# Designing a minibinder for polyketide cyclase

The target is polyketide cyclase.

Target sequence: MPYPQAKVIAYLADFAHAVDWDPGTVSCERLGEGTVGEGSRWHNVTEFRGRRTELTYRLDTYTPDRLVFSGVSKTAETTDDLSFTPGAGSTVITYHATIRFKGLSALASPVLHREFERLGDEITTTMPRAVAQALG

Starting binder sequence: MRRYRREGERVVPDGNGRPVAVRFQLEIITRLDDDDPWFTVIITLVLEPADPEVAARSPDRVVFRN

Predicted starting complex, target first:
Amino acid sequence: MPYPQAKVIAYLADFAHAVDWDPGTVSCERLGEGTVGEGSRWHNVTEFRGRRTELTYRLDTYTPDRLVFSGVSKTAETTDDLSFTPGAGSTVITYHATIRFKGLSALASPVLHREFERLGDEITTTMPRAVAQALG
Amino acid sequence: MRRYRREGERVVPDGNGRPVAVRFQLEIITRLDDDDPWFTVIITLVLEPADPEVAARSPDRVVFRN
């Protein structure tokens, strides 16, 4: 992203902003008060294939070059690991997301694969746009 | 255990018209042999500043390959 790393990190550290950059997030609301930091939590509602899932997210790691969030729902566990490499007035974001789903025999269908590909295509547009909108 | 992989890349303008190179990788790992089946989705997204000339030639959608 062609913006200073410290500003990019501060924007992304507030997970409530996920409604702007993550096409699957319907809402994401801060739990508790105070400045965002390690231990901050959010109530998240994610929609996938017309189904809504409620997750509680927690900011586990917040450093000058890394953000790590963990999310928990009844049926899934997530980790969102963002690494930042600084450049001249810029940063490279490496976003590594892991979602572990439990149960149910209808998983891993070709339709499911295409839906995640579609989400990936969407986020390649929405994430750069949202960061630029906030920092520009 | 089964694995599904796709990866792709494109260059997109951000909200201020600045070019950003985006690489996307998707991996889906399914365990069908257990009494308690599960699957894991792994997404990797890399966003870096890009050359404006590359952005002008980039496709409208991520082009996936195996």

All structures and binding effects described here are computed predictions, and none has been measured.

## Variant 1: I42V

Q: The binder's Ile42, in strand 3, only grazes the target's His96, Ala97 and Thr98. What does I42V do?

A: The substitution is predicted to be neutral, so the starting design remains the baseline, the best design so far. Valine brushes the same residues, suggesting that the extra carbon of isoleucine adds little.

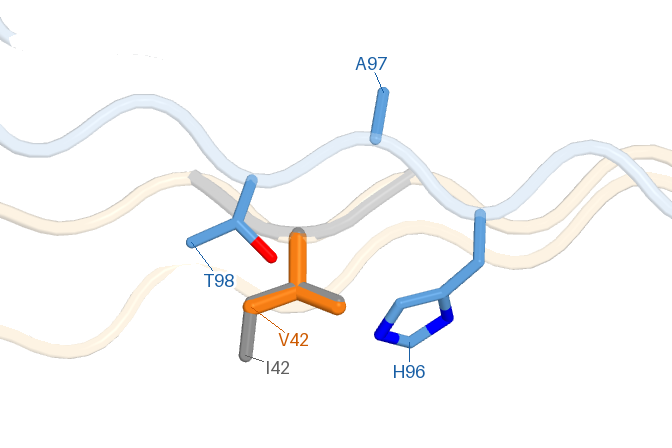
I42V near target His96, Ala97 and Thr98, with the old side chain gray, the new one orange and target residues blue. Dashes in these pictures mark polar contacts in a single prediction; the text goes by what most predictions agree on, which may be fewer bonds.

## Variant 2: F39V

Q: Binder Phe39, in strand 3, pairs its backbone with target Phe101 and lies against Phe101, Leu107 and Leu112. How does F39V fare?

A: Expected affinity hardly moves, and the baseline stays. Valine loses target Leu112 but keeps the other contacts, so the aromatic ring appears dispensable.

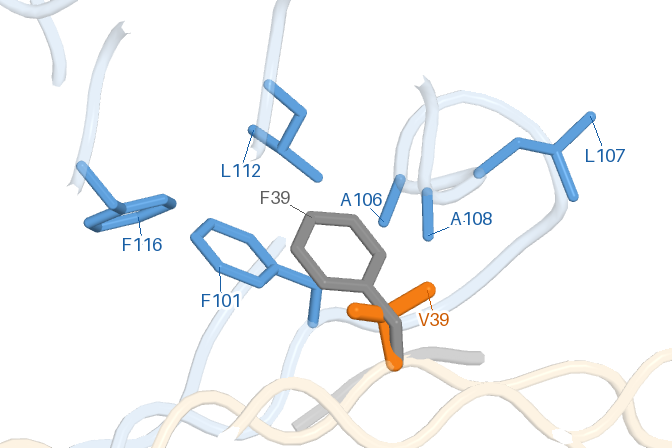
F39V beside target Phe101, Leu107 and Leu112.

## Variant 3: L45R

Q: In strand 3, binder Leu45 makes a backbone hydrogen bond with target Tyr95 and rests against Tyr95 and Ile123. What happens with L45R?

A: It is predicted to strengthen binding and becomes the baseline. Arginine keeps these contacts, presumably using its hydrocarbon stem as leucine would. In strand 1, binder Arg2 gains target His113, binder Tyr4 moves from target His113 and Glu117 to Asp121, and binder Arg6 loses its salt bridge to Glu117. The gain may reflect this rearrangement, since the local contacts do not explain it.

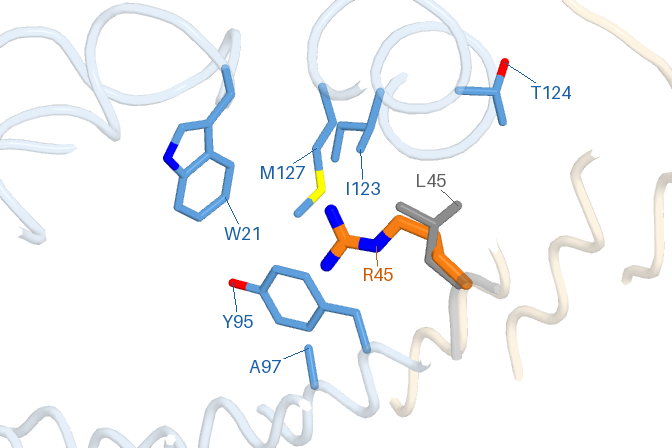
L45R among target Tyr95, Ile123 and Thr124.

## Variant 4: E9Y

Q: Binder Glu9, in strand 1, has no lasting contact with the target. What is the effect of E9Y?

A: The predicted effect is positive, and Tyr9 joins Arg45 in the baseline. Tyrosine makes no persistent target contact either. It removes a negative charge and generally suits β-strands, which could matter, but the contacts offer no explanation.

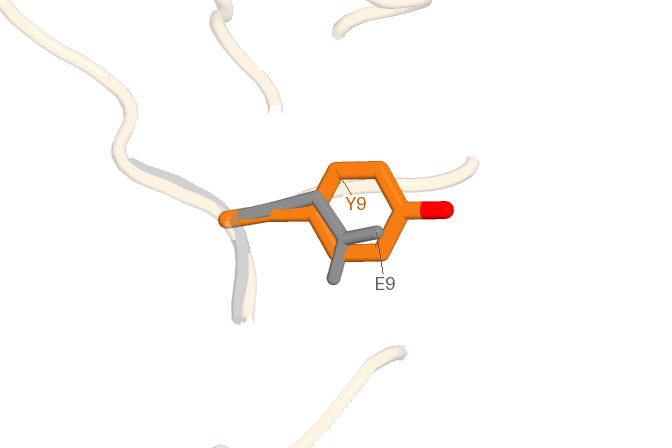
E9Y, with no target residue close enough to be drawn.

## Variant 5: F24V

Q: In the baseline, binder Phe24 reaches from strand 2 to target Thr124. What comes of shrinking it with F24V?

A: Predicted binding is about the same, and Phe24 stays. Valine still meets the threonine, so a small hydrophobic group seems sufficient.

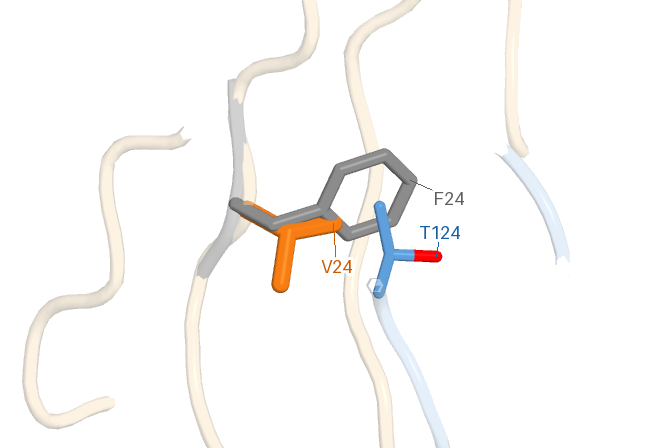
F24V next to target Thr124.

## Variant 6: R10P

Q: Binder Arg10, in strand 1, lies against Thr124 and Thr125 on a target helix and hydrogen-bonds to them. How does R10P compare?

A: It is expected to reduce affinity sharply and is dropped. Proline touches target Pro128 in place of the threonines. Nearby, binder Val12 shifts from target Arg129 toward Met1 and Pro2, while binder Pro13 and Asp14 lose contacts with target Gln133 and Ala132, respectively. Proline cannot donate hydrogen bonds and probably distorts the strand, a cost that a new salt bridge from binder Arg2 to target Glu117 does not appear to offset.

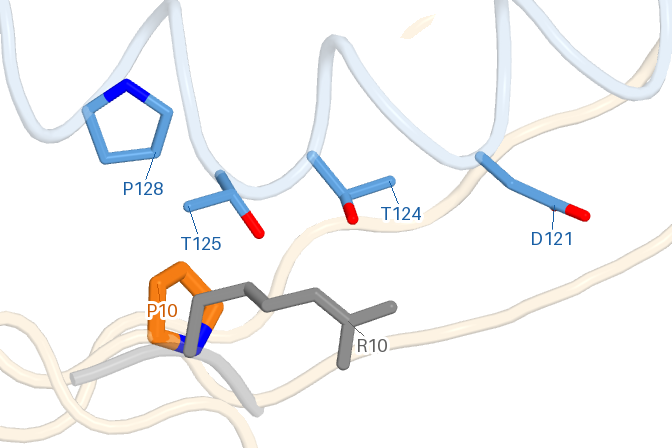
R10P facing target Thr124, Thr125 and Pro128.

## Variant 7: R10Q and E48A

Q: Binder Arg10 engages target Thr124 and Thr125, while binder Glu48, in strand 3, touches target Val92. What do R10Q and E48A do together?

A: The pair is predicted to weaken binding, and neither is kept. Both new residues preserve the old contacts, though binder Pro49 loses target Met1. Arginine's charge or reach may matter, but the effects of the two substitutions cannot be separated.

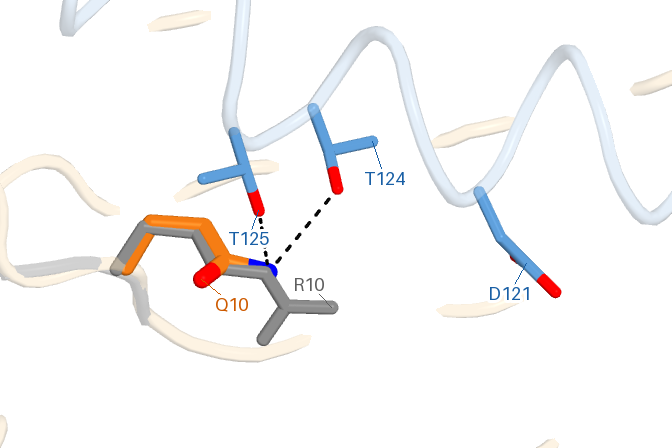
R10Q near target Asp121, Thr124 and Thr125.

## Variant 8: R6M and F39Y

Q: Binder Arg6 forms a salt bridge with target Asp121, and binder Phe39 now sits against target Phe101, Ala108 and Leu112. What follows from R6M with F39Y?

A: The combination is predicted to be neutral, leaving the baseline alone. Tyrosine keeps phenylalanine's contacts. Methionine touches target Asp121 without a salt bridge, binder Tyr4 lets go of that aspartate, and the binder's negative Asp60 comes near it. Binder Arg10 gains a salt bridge to it, which may compensate.

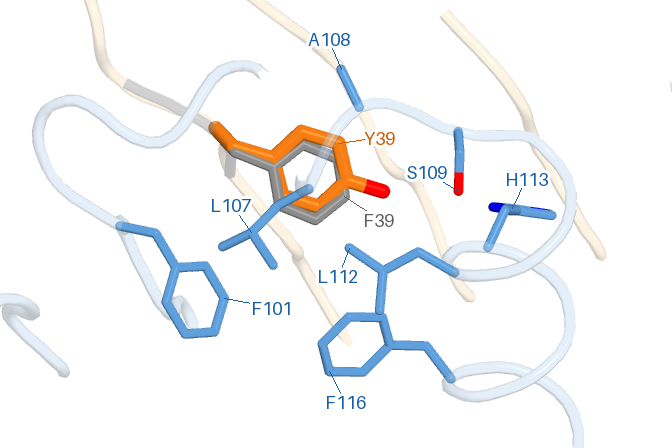
F39Y beside target Phe101, Ala108 and Leu112.

## Variant 9: N16H

Q: Asn16, in a binder loop, makes only glancing contact with target Gly136. Does N16H change anything?

A: Little change in affinity is expected, so Asn16 remains. Histidine adds a hydrogen bond to that glycine's backbone, but a bond at the rim may do little more than replace one to water.

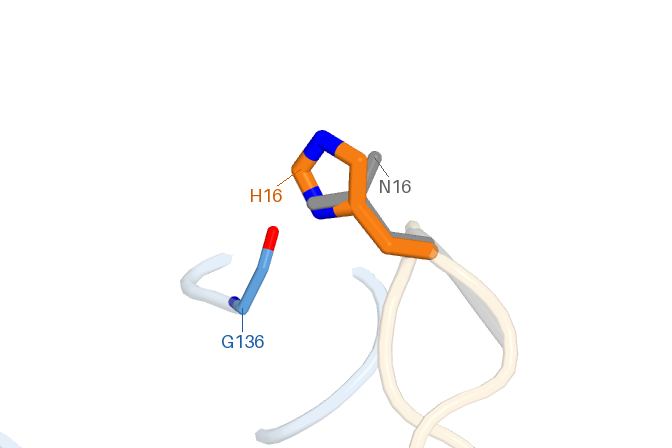
N16H near target Gly136.

## Variant 10: P13Q and V46A

Q: Binder Pro13, in strand 1, hydrogen-bonds through its backbone to target Gln133, and binder Val46, in strand 3, skims target Val92, Ile93 and Thr94. What about P13Q plus V46A?

A: The predicted effect is negligible, and the baseline holds. Glutamine keeps the backbone bond, which needs no particular side chain, and alanine still brushes target Ile93 and Thr94. Binder Arg2 also approaches the like-charged target Arg114.

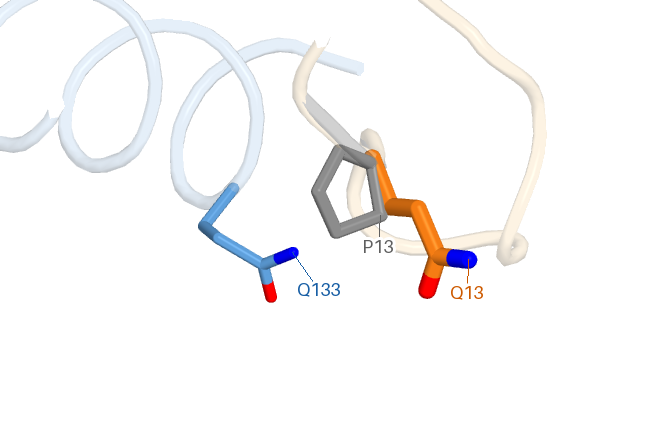
P13Q next to target Gln133.

## Variant 11: R45L and P49S

Q: Binder Arg45 contacts target Tyr95 and Ile123, and binder Pro49, farther along strand 3, rests on target Met1 and Pro2. How does R45L with P49S turn out?

A: This variant is predicted to be strongly deleterious and is discarded. Leucine keeps the local contacts, but serine only grazes target Met1, Pro2 and Ser90. The strand 1 shift of variant 3 largely reverses, with binder Tyr4 returning from target Asp121 to His113 and Glu117. That reversal, the loss of proline's packing and rigidity, or both could be responsible.

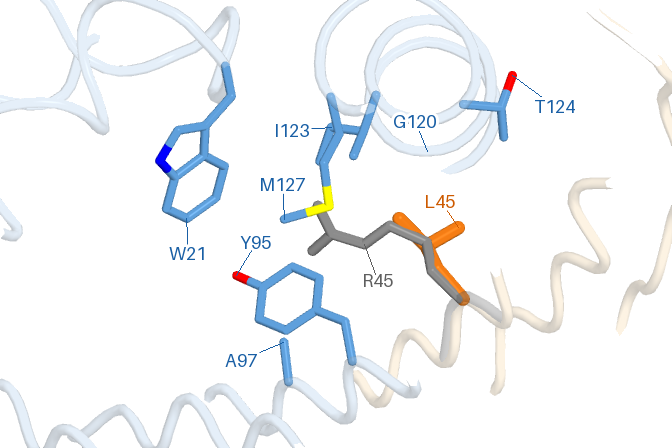
R45L among target Tyr95, Ile123 and Met127.

## Variant 12: L47A

Q: Binder Leu47, in strand 3, pairs its backbone with target Ile93 and leans on Met127. What does L47A do?

A: Binding is predicted to stay level, and Leu47 is retained. Alanine loses the methionine contact but keeps the backbone bond, which may be this position's more important contribution.

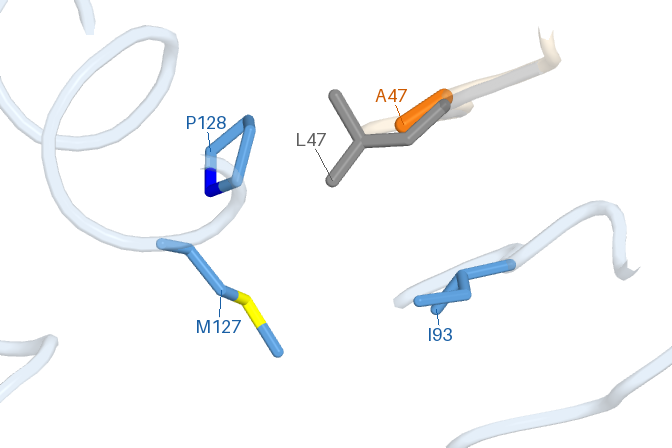
L47A near target Ile93, Met127 and Pro128.

## Variant 13: V46N

Q: Binder Val46 lies just within reach of target Val92, Ile93 and Thr94. What if V46N makes it polar?

A: The substitution is predicted to be neutral and is not adopted. Asparagine gains a hydrogen bond to target Thr94, perhaps offset by the cost of shedding water or by its lower preference for strands.

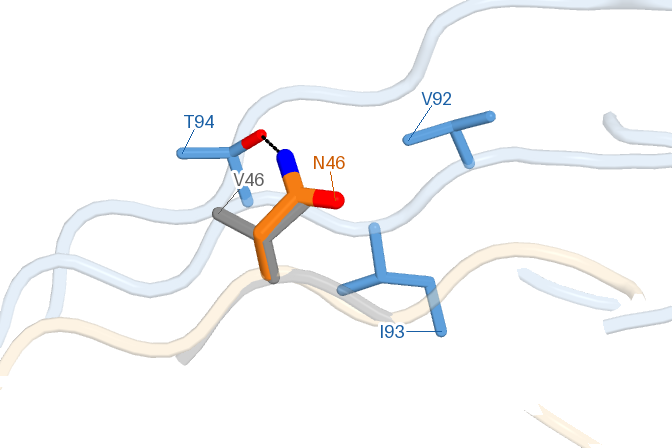
V46N across from target Val92, Ile93 and Thr94.

## Variant 14: F39G and R45L

Q: Binder Phe39 contacts target Phe101, Ala108 and Leu112, while binder Arg45 contacts target Tyr95 and Ile123. What results from F39G together with R45L?

A: The pair is expected to enhance affinity and enters the baseline alongside Tyr9. Glycine keeps only the backbone bond to target Phe101. Leucine retains arginine's contacts and adds target Thr124. Binder Leu47 gains target Pro128, while binder Pro49 leaves target Met1 and Pro2.

Glycine's flexibility may let strand 3 settle differently, though neither substitution can be credited alone. R45L also appears in variant 11, so the accompanying change seems to matter greatly.

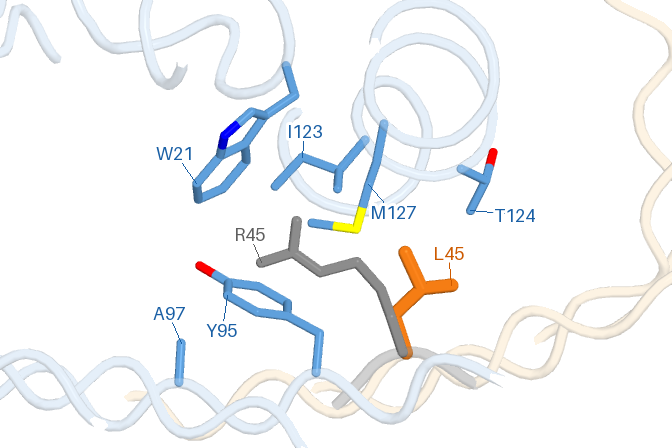
R45L beside target Tyr95, Ile123 and Thr124.

## Variant 15: L45I and L47H

Q: Binder Leu45 now touches target Tyr95, Ile123 and Thr124, and binder Leu47 touches target Met127 and Pro128. How do L45I and L47H perform?

A: Predicted affinity is similar, so both leucines stay. Isoleucine reproduces the contacts at position 45. Histidine gives up target Met127 but keeps Pro128 and reaches Thr124, hydrogen-bonding to its backbone. With strand pairing intact, this looks like an even trade.

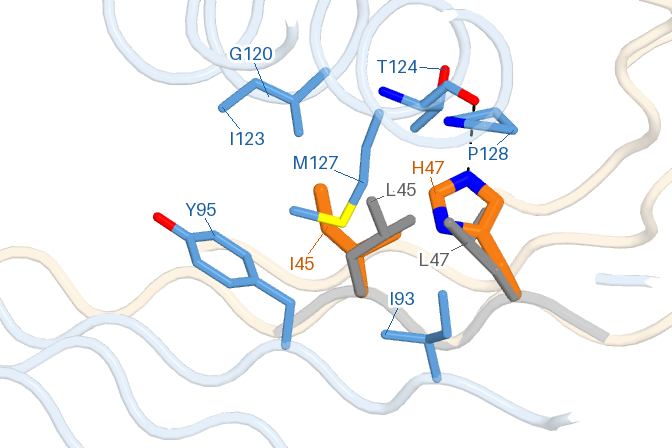
L45I and L47H near target Tyr95, Ile123, Thr124, Met127 and Pro128.

## Variant 16: I42T

Q: In this baseline, binder Ile42 rests against target His96. What is the effect of I42T?

A: It is expected neither to help nor to hurt, and the baseline is unchanged. Threonine only skims target His96, Ala97 and Thr98. Binder Trp38 loses target Glu77, and binder Arg65 meets the like-charged target Arg114. As with valine earlier, a β-branched residue that suits the strand may be enough.

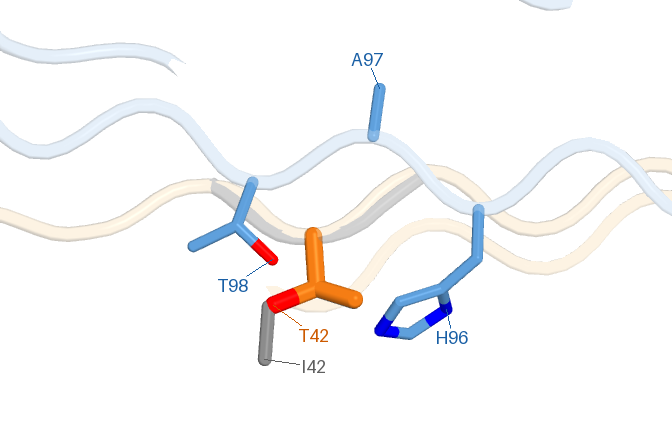
I42T alongside target His96, Ala97 and Thr98.

## Variant 17: R6K

Q: Binder Arg6 lies against target Asp121 and forms a salt bridge with it. How does R6K compare?

A: The exchange is predicted to be neutral, and Arg6 stays. Lysine loses the packing but keeps the salt bridge, suggesting that arginine's particular shape is not needed here.

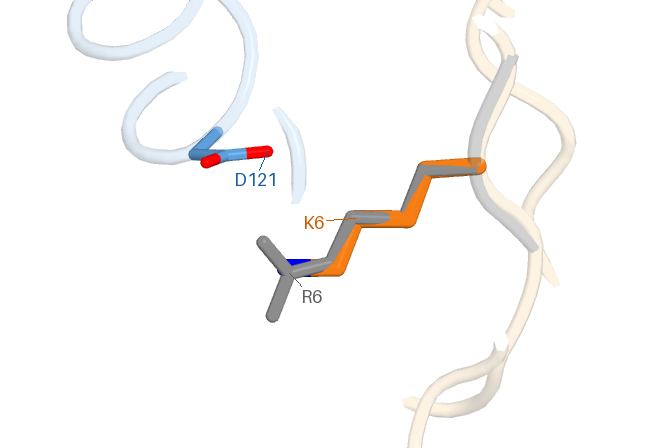
R6K facing target Asp121.

## Variant 18: R10D

Q: Binder Arg10 still lies along target Thr124 and Thr125, hydrogen-bonded to them. What happens when R10D reverses its charge?

A: The predicted effect is negative, so arginine is kept. Aspartate retains only a hydrogen bond to target Thr125. Binder Thr30 loses its bond to target His113 and binder Trp38 loses target Glu77, although binder Pro49 regains target Pro2. Aspartate is probably too short to cover the threonines, and the target's nearby Asp121 may repel it.

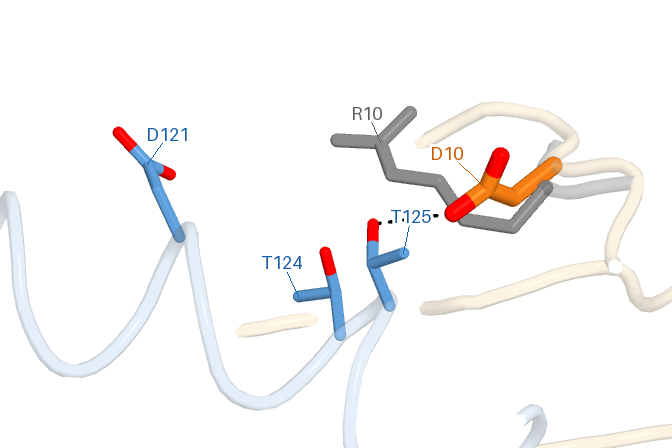
R10D near target Asp121, Thr124 and Thr125.

## Variant 19: P13N and I43N

Q: Binder Pro13 and Ile43, in strands 1 and 3, hydrogen-bond through their backbones to target Gln133 and Ala97, respectively. What do P13N and I43N do?

A: No appreciable change in binding is predicted, and neither is carried forward. The bonds survive, consistent with these positions engaging the target mainly through the backbone.

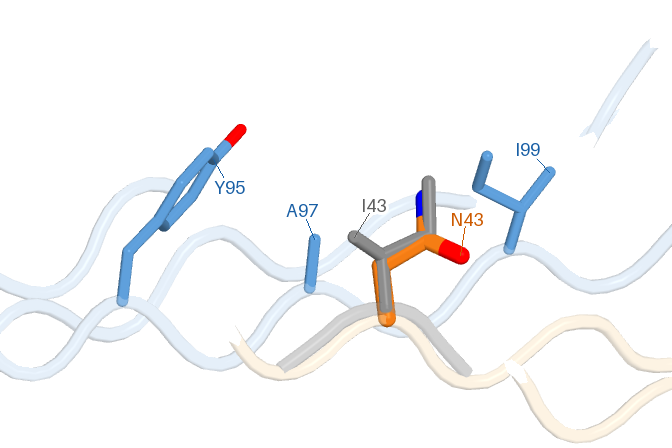
I43N beside target Tyr95, Ala97 and Ile99.

## What this target wants from a binder

The best design is variant 14, which is predicted to bind far better than the starting design. Because position 45 returns to leucine, it differs from the start only by E9Y and F39G.

Final binder sequence: MRRYRREGYRVVPDGNGRPVAVRFQLEIITRLDDDDPWGTVIITLVLEPADPEVAARSPDRVVFRN

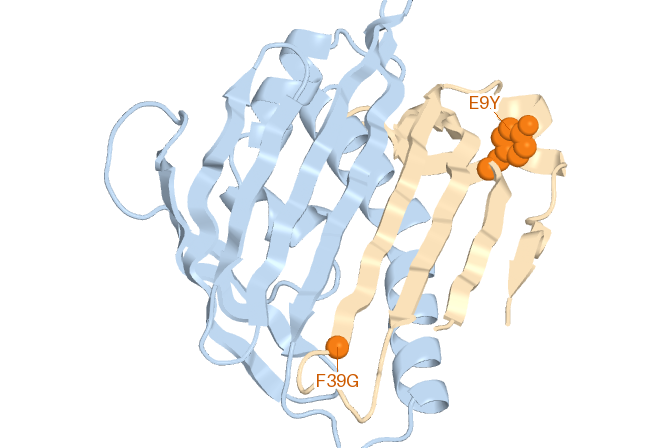
The final complex, with the target pale blue, the binder pale orange and the changes E9Y and F39G marked by orange spheres.

The predictions favor a binder that extends the target's β-sheet. Binder residues 39, 41, 43, 45 and 47 pair their backbones with target Phe101, Ile99, Ala97, Tyr95 and Ile93. Side-chain demands along this strand look modest: position 39 needs no ring, and position 47 tolerates alanine. Every residue tried at position 45 offers an aliphatic stretch to target Tyr95 and Ile123, with the best choice apparently depending on context.

The target's helical surface is covered by hydrophobic binder residues, including Val12, Phe24, Leu26 and Ile28, of which only Phe24 is varied, with valine serving about as well. Polar contacts lie alongside them. The clearest predicted preference is for arginine at binder position 10, a long, positive hydrogen-bond donor facing target Thr124 and Thr125. At binder position 6, either arginine or lysine can pair with target Asp121. Tyrosine is favored over glutamate at binder position 9, despite having no steady target contact.

The predictions argue against proline or aspartate at position 10, and against the pairs R10Q with E48A and R45L with P49S. Extra hydrogen bonds from binder positions 16 and 46 bring no expected gain. Above all, they favor keeping the strand pairing intact and the binder's Arg10 on the target helix.